# Designing a minibinder for a Lactobacillaceae nitroreductase

A lone tryptophan sits among phenylalanines in a largely helical site on the target, a nitroreductase domain-containing protein from Lactobacillaceae. All structures and binding effects here are computed and would need confirming by experiment.

Target sequence: MILFGANHEKLWDIVGKRLKSEVPTKEAYQKTLEKINAFKSAFGTVMYYTDMDVVHRFENDFALYADNFAEWAEQAQGNAQFTVWTSLAENGIGANLQHYNPLIDDEVKEAFGIPDSWKLRAQMDFGSIEAPAGEKEFMSDEDRFKVLK

Starting minibinder, 71 residues: MIRIKREGDYLVLIFEDDDGREIERVKQVRLSSLVGDDGELTEDAVAELIRQGLRVAEAFNAYLMRQRLRQ

Folding the sequences together gives this model.
Amino acid sequence: MILFGANHEKLWDIVGKRLKSEVPTKEAYQKTLEKINAFKSAFGTVMYYTDMDVVHRFENDFALYADNFAEWAEQAQGNAQFTVWTSLAENGIGANLQHYNPLIDDEVKEAFGIPDSWKLRAQMDFGSIEAPAGEKEFMSDEDRFKVLK
Amino acid sequence: MIRIKREGDYLVLIFEDDDGREIERVKQVRLSSLVGDDGELTEDAVAELIRQGLRVAEAFNAYLMRQRLRQ
Repeated sequence: MILFGANHEKLWDIVGKRLKSEVPTKEAYQKTLEKINAFKSAFGTVMYYTDMDVVHRFENDFALYADNFAEWAEQAQGNAQFTVWTSLAENGIGANLQHYNPLIDDEVKEAFGIPDSWKLRAQMDFGSIEAPAGEKEFMSDEDRFKVLK
Repeated sequence: MIRIKREGDYLVLIFEDDDGREIERVKQVRLSSLVGDDGELTEDAVAELIRQGLRVAEAFNAYLMRQRLRQ
């Protein structure tokens, strides 16, 4: 589901309102709203859903693999999110990946008429101007990668 | 089988059956092919770019599912 304009803004208003009960102080909430308002100012948002009726159909049709389909559906989400993110970046469009699910799921479902079988997995806002990420420390390649010859 | 080919500035996923026959192909679309003569970005152009990326991912995920279930 791809949101633009008023629908994109409505999503981030839902998120901002829902997070009020998740922060301990008015000061913390103001910092949270600054971040949410930055997302709201973006060009749009991709809402990533898994259709759980499809997952359950596979579980019933291939009982030998019934425990794998939920995990494979999550891997499929990773592939979809990375492919879209990379395609946007190749075309000069910045994006951010957010996980306000499951906190927002009920309000988003009501607001946008989401089918009962659809499970919200991620929110990708795109076309925003963001501050550059700070420098990150990474583990060495030897600590992360192993080559067995 | 999935083959990945370059056609100009595009990547194309080609899905083949066990005999090497093409059964499906999915082309990743660059934004420059979706904008109007003035080069302006529109909601429709960005939505189509995102949809094409999702189609590429869906084709890959469907291939993975087929491979897993053949074992």

Each design edits the incumbent, the best binder so far, and its edits are dropped unless it takes over. Edited residues are always the binder's; the partners they touch are the target's.

## Ile50Leu and Leu69Asn

On the binder's helix, Ile50 nestles among target Ile2, Val46, Val84, Leu88 and Phe126, while Leu69 meets Phe58, Phe62, Tyr65 and Phe69. Do Ile50Leu and Leu69Asn make a better, worse or equivalent binder?

A worse one, by prediction. No reliable pose emerges, so contacts cannot explain why.

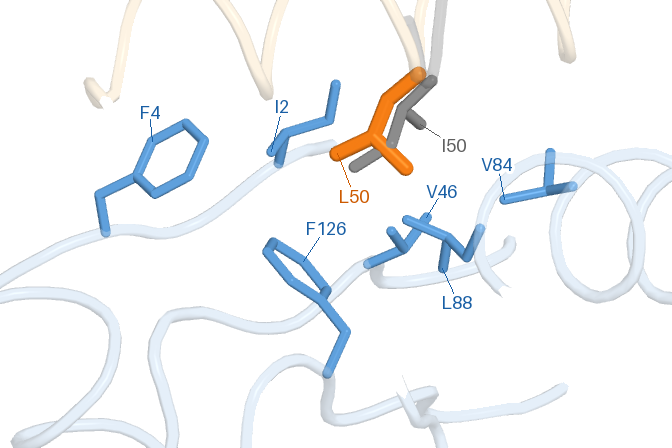
Ile50Leu, old side chain gray and new orange, with target Ile2, Val84, Leu88 and Phe126 in blue. Throughout, dashed lines are the polar contacts of just the one model drawn; a bond that most other predictions lack is treated as absent in the text.

## Val46Met and Leu49Tyr

The binder's helical Val46 touches target Phe43, Ile93 and Phe126, and Leu49 touches Asn91. With Val46Met and Leu49Tyr, is binding predicted to drop?

No, it is predicted to rise, and both edits carry forward. Met46 additionally reaches Phe4, while Tyr49 hydrogen-bonds to Asn91 and the Ser87 backbone. The salt bridge to target Glu90 passes from binder Arg30 to Arg6. Longer reach and new hydrogen bonds may both contribute.

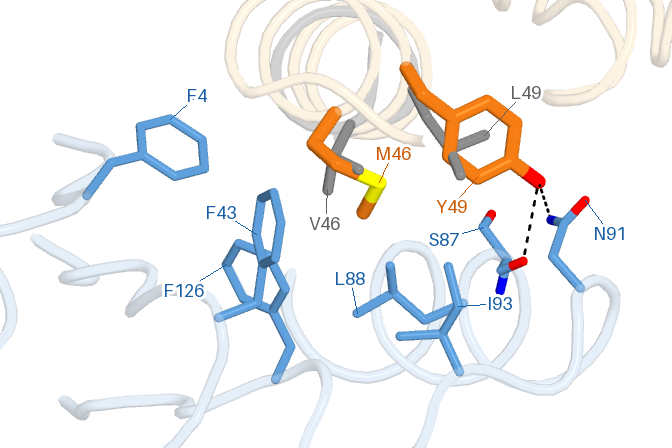
Val46Met and Leu49Tyr with target Phe4, Ser87 and Asn91.

## Arg30Leu and Leu69Glu

Loop residue Arg30 grazes target Glu90, and Leu69 rests against Phe62, Tyr65 and Phe69. True or false: Arg30Leu with Leu69Glu would favor binding?

False; predicted binding falls sharply. Leu30 has no lasting partner, and Glu69 only brushes Phe62 and Tyr65. A carboxylate probably suits this aromatic cluster poorly.

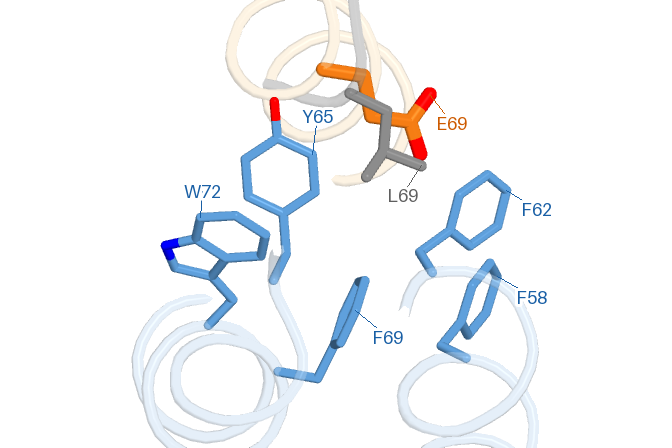
Leu69Glu with target Phe62, Tyr65 and Phe69.

## Gly53His and Leu69Ser

Helical Gly53 skims target Thr83, while Leu69 occupies the aromatic cluster. Do Gly53His and Leu69Ser give a stronger binder than the incumbent?

No, it is modelled as far weaker. His53 meets Ser87, Ser69 keeps only Tyr65, and binder Gln28 loses its hydrogen bond to target Ser87. Crowding and lost packing are both plausible causes.

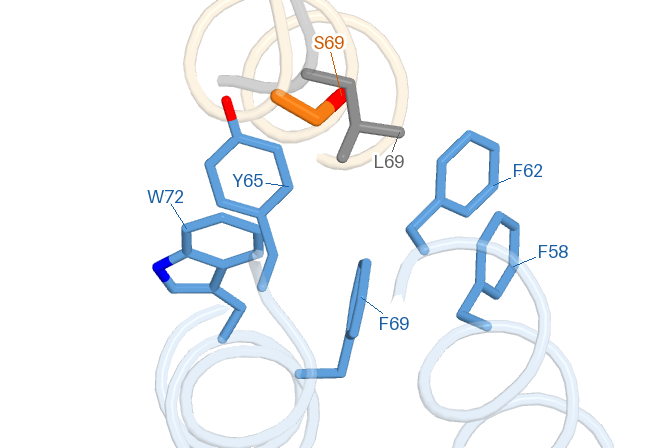
Leu69Ser with target Phe62, Tyr65 and Phe69.

## Met46Leu and Asn61His

Met46 spans target Phe4, Phe43, Ile93 and Phe126; helical Asn61 hydrogen-bonds to Asn79 and the Ala76 backbone. Is binding tighter, looser or the same after Met46Leu and Asn61His?

Looser, as computed. Leu46 loses Ile93 and Phe126, and His61 trades asparagine's hydrogen bonds for a bond to the Trp72 backbone. Either change could be responsible.

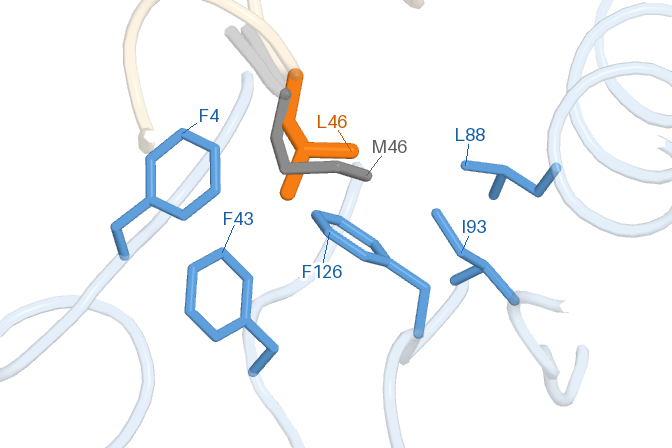
Met46Leu with target Phe4, Phe43, Ile93 and Phe126.

## Leu13Tyr and Phe60Tyr

Leu13, on the second strand, has no regular target partner; helical Phe60 lies against target Asn79. Do Leu13Tyr and Phe60Tyr leave the binder better, worse or equivalent?

Better, by prediction, and both edits stay. Tyr13 remains off the interface and Tyr60 still meets Asn79, so the contacts leave the gain unexplained.

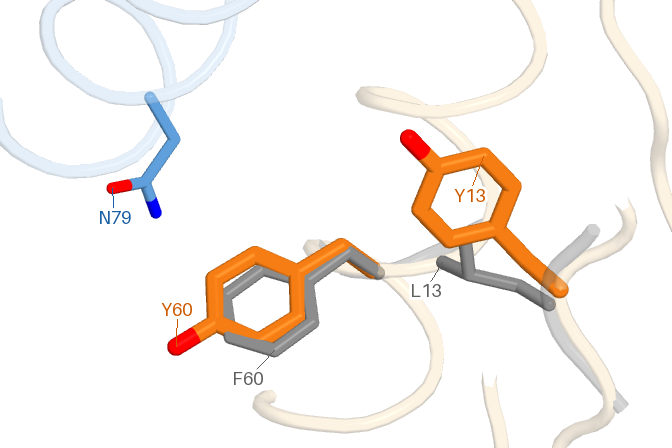
Phe60Tyr and Leu13Tyr with target Asn79.

## Leu11Lys and Val26Ala

Leu11 and Val26, on the second and third strands, make no consistent target contact. If Leu11Lys and Val26Ala are introduced, is binding expected to drop?

No, it is expected to rise, making this the incumbent. Lys11 forms a salt bridge with target Glu90, while Ala26 stays uninvolved. Charge pairing is a likely reason, though neither edit is tested alone.

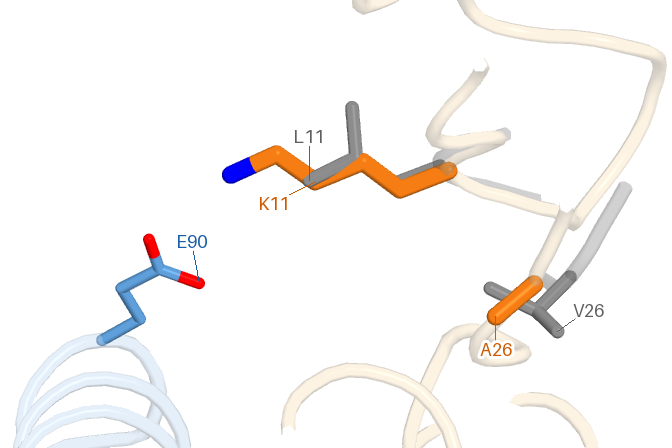
Leu11Lys and Val26Ala with target Glu90.

## Met46Val and Tyr49Leu

Met46 reaches target Phe4, and Tyr49 hydrogen-bonds to Ser87 and Asn91. True or false: the reversions Met46Val and Tyr49Leu would favor binding?

False; they are predicted to disfavor it. Val46 misses Phe4, Leu49 merely leans on Asn91, and binder Lys11 loses its salt bridge. This supports methionine and tyrosine as a pair.

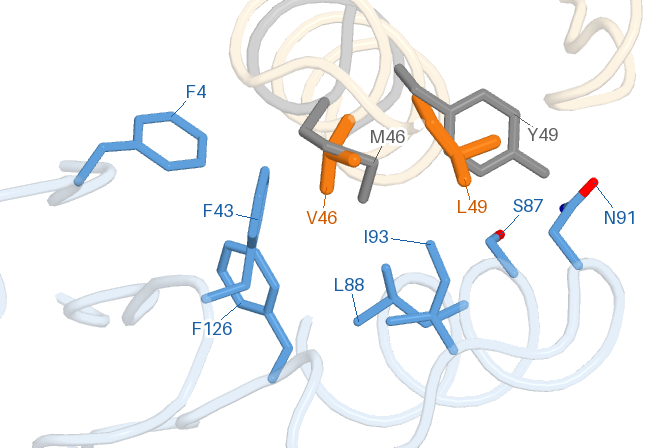
Met46Val and Tyr49Leu with target Phe4, Ser87 and Asn91.

## Ala47Ile and Asn61Gln

Helical Ala47 touches target Phe4, while Asn61 bonds to Ala76 and Asn79. Does the design with Ala47Ile and Asn61Gln bind more strongly than the incumbent?

No, its modelled binding is weaker. Ile47 still touches Phe4, but Gln61 rests on Ala76 without the hydrogen bonds. Its extra methylene may misplace the amide.

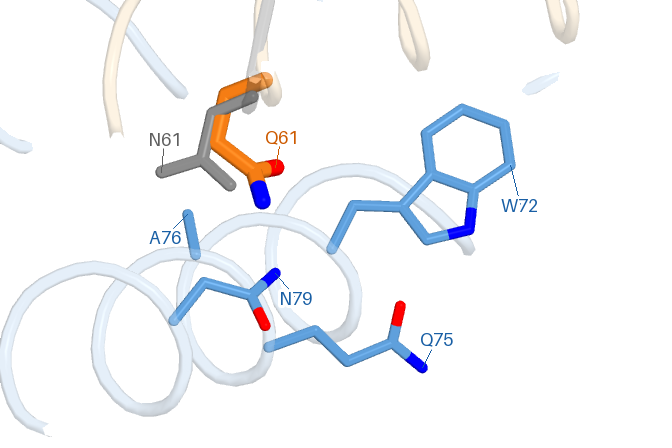
Asn61Gln with target Ala76 and Asn79.

## Met46Asn and Gly53Gln

Met46 fills a hydrophobic pocket, and Gly53 skims target Thr83 and Val84. What is the verdict on Met46Asn with Gly53Gln: tighter, looser or the same?

Far looser, by prediction. Asn46 loses Ile93. Gln53 hydrogen-bonds to target Ser87, but binder Gln28 and Tyr49 stop doing so, and Lys11's salt bridge goes. Buried polarity and competition for the serine may both cost.

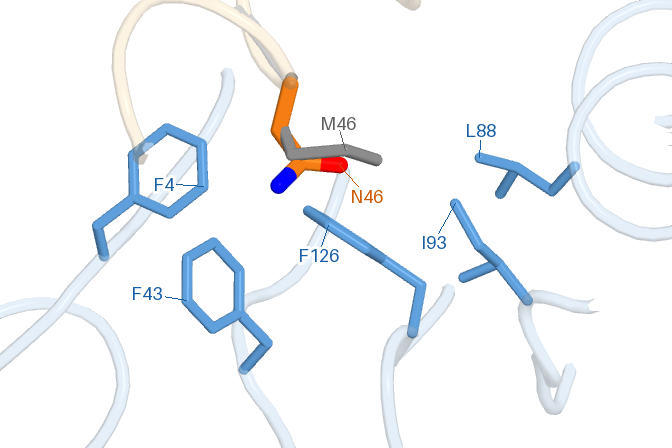
Met46Asn with target Phe43, Ile93 and Phe126.

## Gly53Leu and Met65Glu

Gly53 lies near target Thr83 and Val84; helical Met65 contacts Phe69 and Trp72. Do Gly53Leu and Met65Glu yield a better, worse or equivalent binder?

Worse, as computed. Leu53 presses on Thr83, Val84 and Ser87, while binder Lys11 and Gln28 lose their polar links. Glu65 exchanges Trp72 for Phe58. Added bulk and a charge among aromatic rings are both suspects.

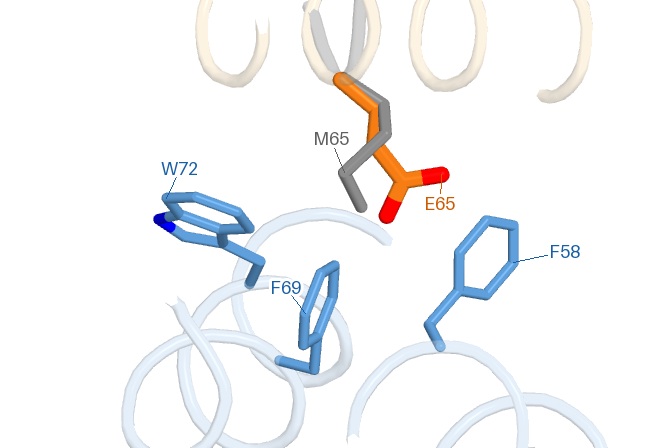
Met65Glu with target Phe58, Phe69 and Trp72.

## Ile50Met and Asn61Asp

Ile50 sits in the pocket around target Val84 and Leu88, and Asn61 bonds to Ala76 and Asn79. Given Ile50Met and Asn61Asp, is binding predicted to drop?

Yes, the predicted drop is large. Met50 keeps isoleucine's partners. Asp61 holds Asn79 but loses the Ala76 backbone bond, presumably because a carboxylate cannot donate to a carbonyl. Methionine's flexibility may also cost.

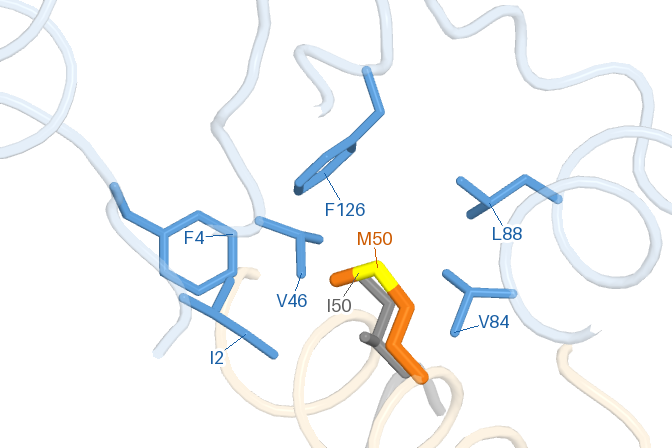
Ile50Met with target Ile2, Val84 and Leu88.

## Glu24Asp and Met46Val

Glu24, on the third strand, is off the interface; Met46 touches target Phe4, Phe43, Ile93 and Phe126. True or false: Glu24Asp with Met46Val would favor binding?

False; computed binding weakens. Asp24 finds no partner, and binder Val46 keeps only Phe43 and Phe126, making valine's short reach the likelier cause.

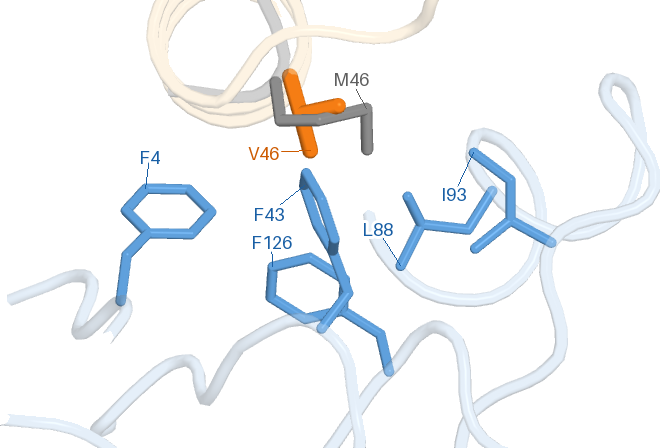
Met46Val with target Phe4, Phe43, Ile93 and Phe126.

## Met46Gln and Ile50Ala

Met46 and Ile50 fill adjoining pockets that share target Phe126. Do Met46Gln and Ile50Ala produce a stronger binder than the incumbent?

No, it is predicted to be far weaker. Its placement is uncertain, but adding polarity and removing bulk could undermine the hydrophobic anchor.

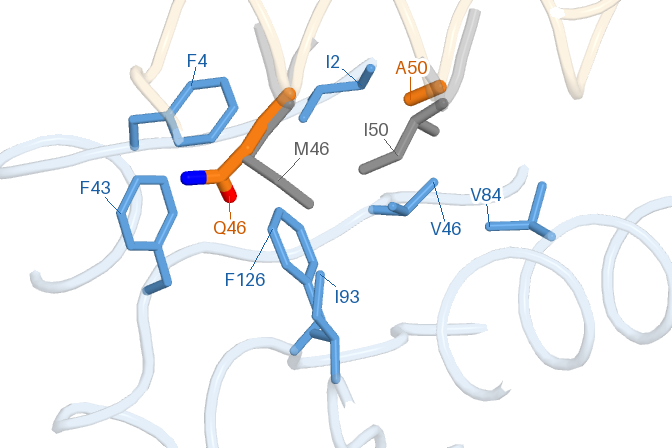
Met46Gln and Ile50Ala, laid onto the incumbent's pose, with target Phe43, Val84 and Phe126.

## Tyr49Arg and Arg68Lys

Tyr49 bonds to target Ser87 and Asn91; helical Arg68 lies on Trp72 and hydrogen-bonds to Gln75. Do Tyr49Arg and Arg68Lys tighten binding, loosen it or leave it level?

They loosen modelled binding greatly. Lys68 keeps arginine's contacts, whereas Arg49 abandons tyrosine's for a salt bridge with Glu90. Charge pairing seems a poor substitute for the ring and its hydrogen bonds.

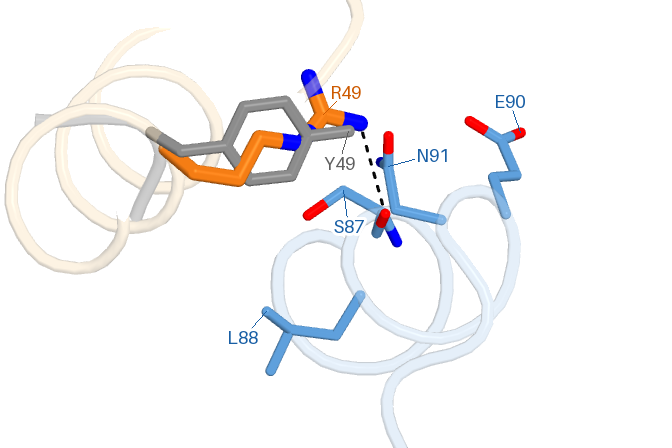
Tyr49Arg with target Ser87, Glu90 and Asn91.

## Gln28Tyr and Tyr49Leu

Gln28, on the third strand, hydrogen-bonds to target Ser87, as does Tyr49. With Gln28Tyr and Tyr49Leu, is the binder better, worse or equivalent?

Worse, by prediction. Tyr28 bonds to Ser87 and Asn91, and Leu49 touches Asn91, but binder Ile50 loses target Leu88. Tyrosine apparently serves less well from the strand.

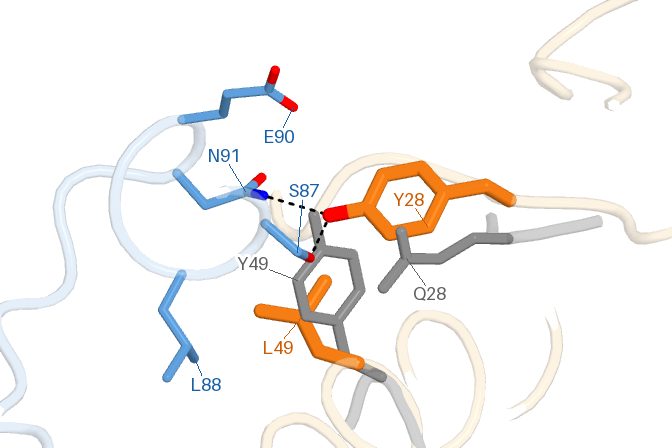
Tyr49Leu and Gln28Tyr with target Ser87 and Asn91.

## Met46Leu and Ala57Leu

Met46 spans target Phe4 to Ile93 across its pocket; helical Ala57 tucks against Ala80 and Thr83. Assuming Met46Leu and Ala57Leu, is binding expected to drop?

Yes, a steep fall is expected. No dependable pose results, so crowding by Leu57 or poor reach by Leu46 remains conjecture.

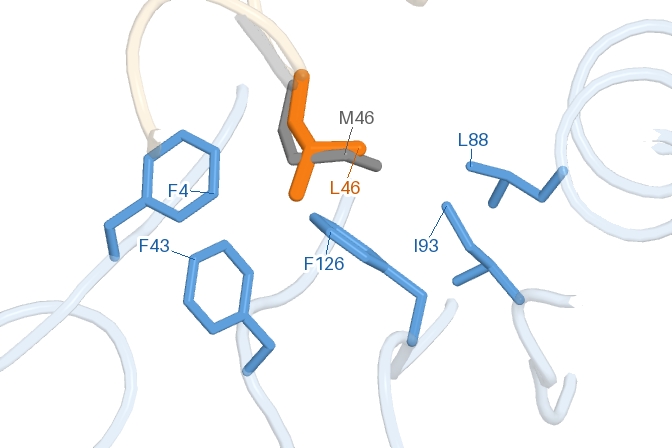
Met46Leu with target Phe4, Phe43 and Ile93.

## Ile50Thr and Tyr60Glu

Ile50 is surrounded by nonpolar target side chains, and Tyr60 covers target Asn79. True or false: Ile50Thr with Tyr60Glu would favor binding?

False; predicted binding is much poorer. Thr50 retains only Ile2, and Glu60 leaves Asn79 to hydrogen-bond with Thr83. Lost packing probably outweighs the new bond.

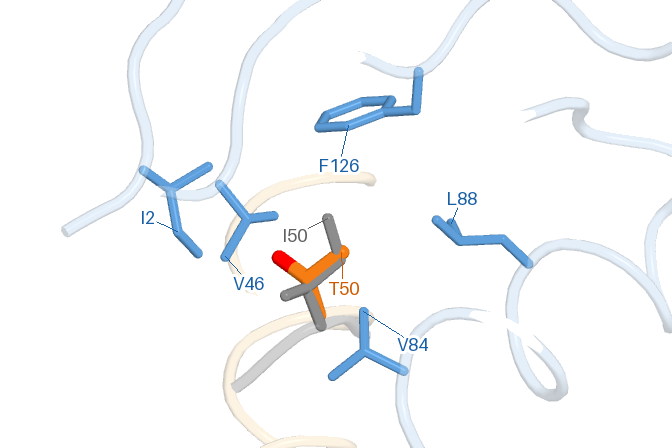
Ile50Thr with target Ile2, Val84 and Phe126.

## Ala57Val and Leu69Arg

Ala57 meets target Ala80 and Thr83; Leu69 meets Phe62, Tyr65 and Phe69. Is the design with Ala57Val and Leu69Arg stronger than the incumbent?

No, it is computed to be far weaker. Val57 adds Asn79, binder Asn61 loses its bond to target Ala76, and Arg69 loses Phe69. Valine may nudge the helix, and charge may again sit badly among the rings.

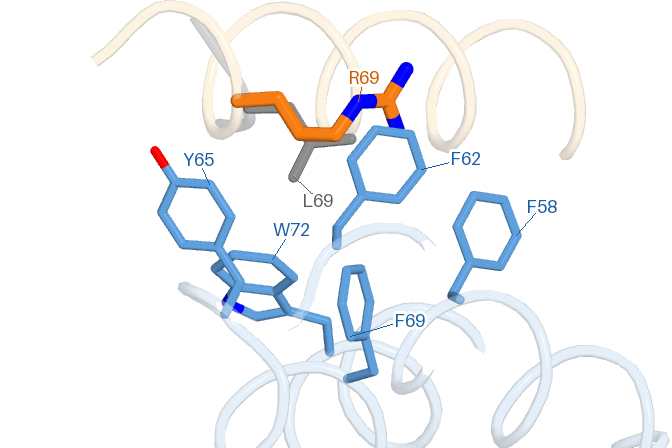
Leu69Arg with target Phe62, Tyr65 and Phe69.

## The final design

The best design carries Leu11Lys, Leu13Tyr, Val26Ala, Val46Met, Leu49Tyr and Phe60Tyr. It has a confidently modelled interface and is predicted to bind far better than the start.

Final sequence: MIRIKREGDYKVYIFEDDDGREIERAKQVRLSSLVGDDGELTEDAMAEYIRQGLRVAEAYNAYLMRQRLRQ

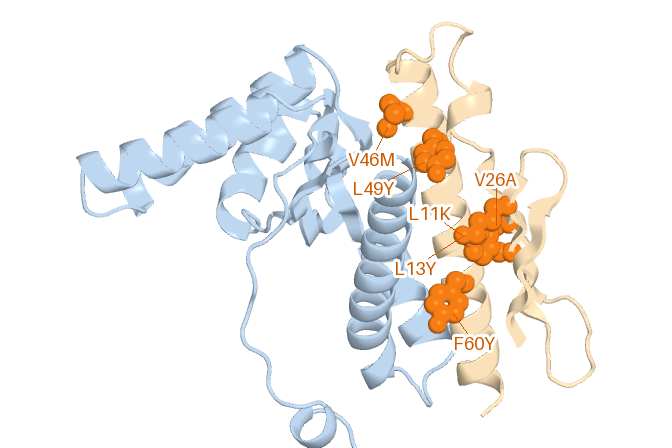
The final complex, target pale blue and binder pale orange, with side chains changed from the start as orange spheres.

## What this target wants

Because edits come in pairs, preferences at single positions are inferences. The predictions favor a binder helix anchored by nonpolar side chains toward both ends: long Met46 and branched Ile50 in the pockets around target Phe126, and Met65 and Leu69 in the aromatic cluster near target Trp72.

They also favor well-placed polar groups. Binder Tyr49 bonds to target Ser87 and Asn91, binder Asn61 to target Ala76 and Asn79, and binder Lys11 pairs with target Glu90. An aromatic ring at binder position 60 covers target Asn79.

Designs are predicted to suffer when they enlarge binder Gly53 or Ala57, replace Tyr49 or Asn61, shorten Met46, or put polar or charged side chains at positions 46, 50, 65 or 69.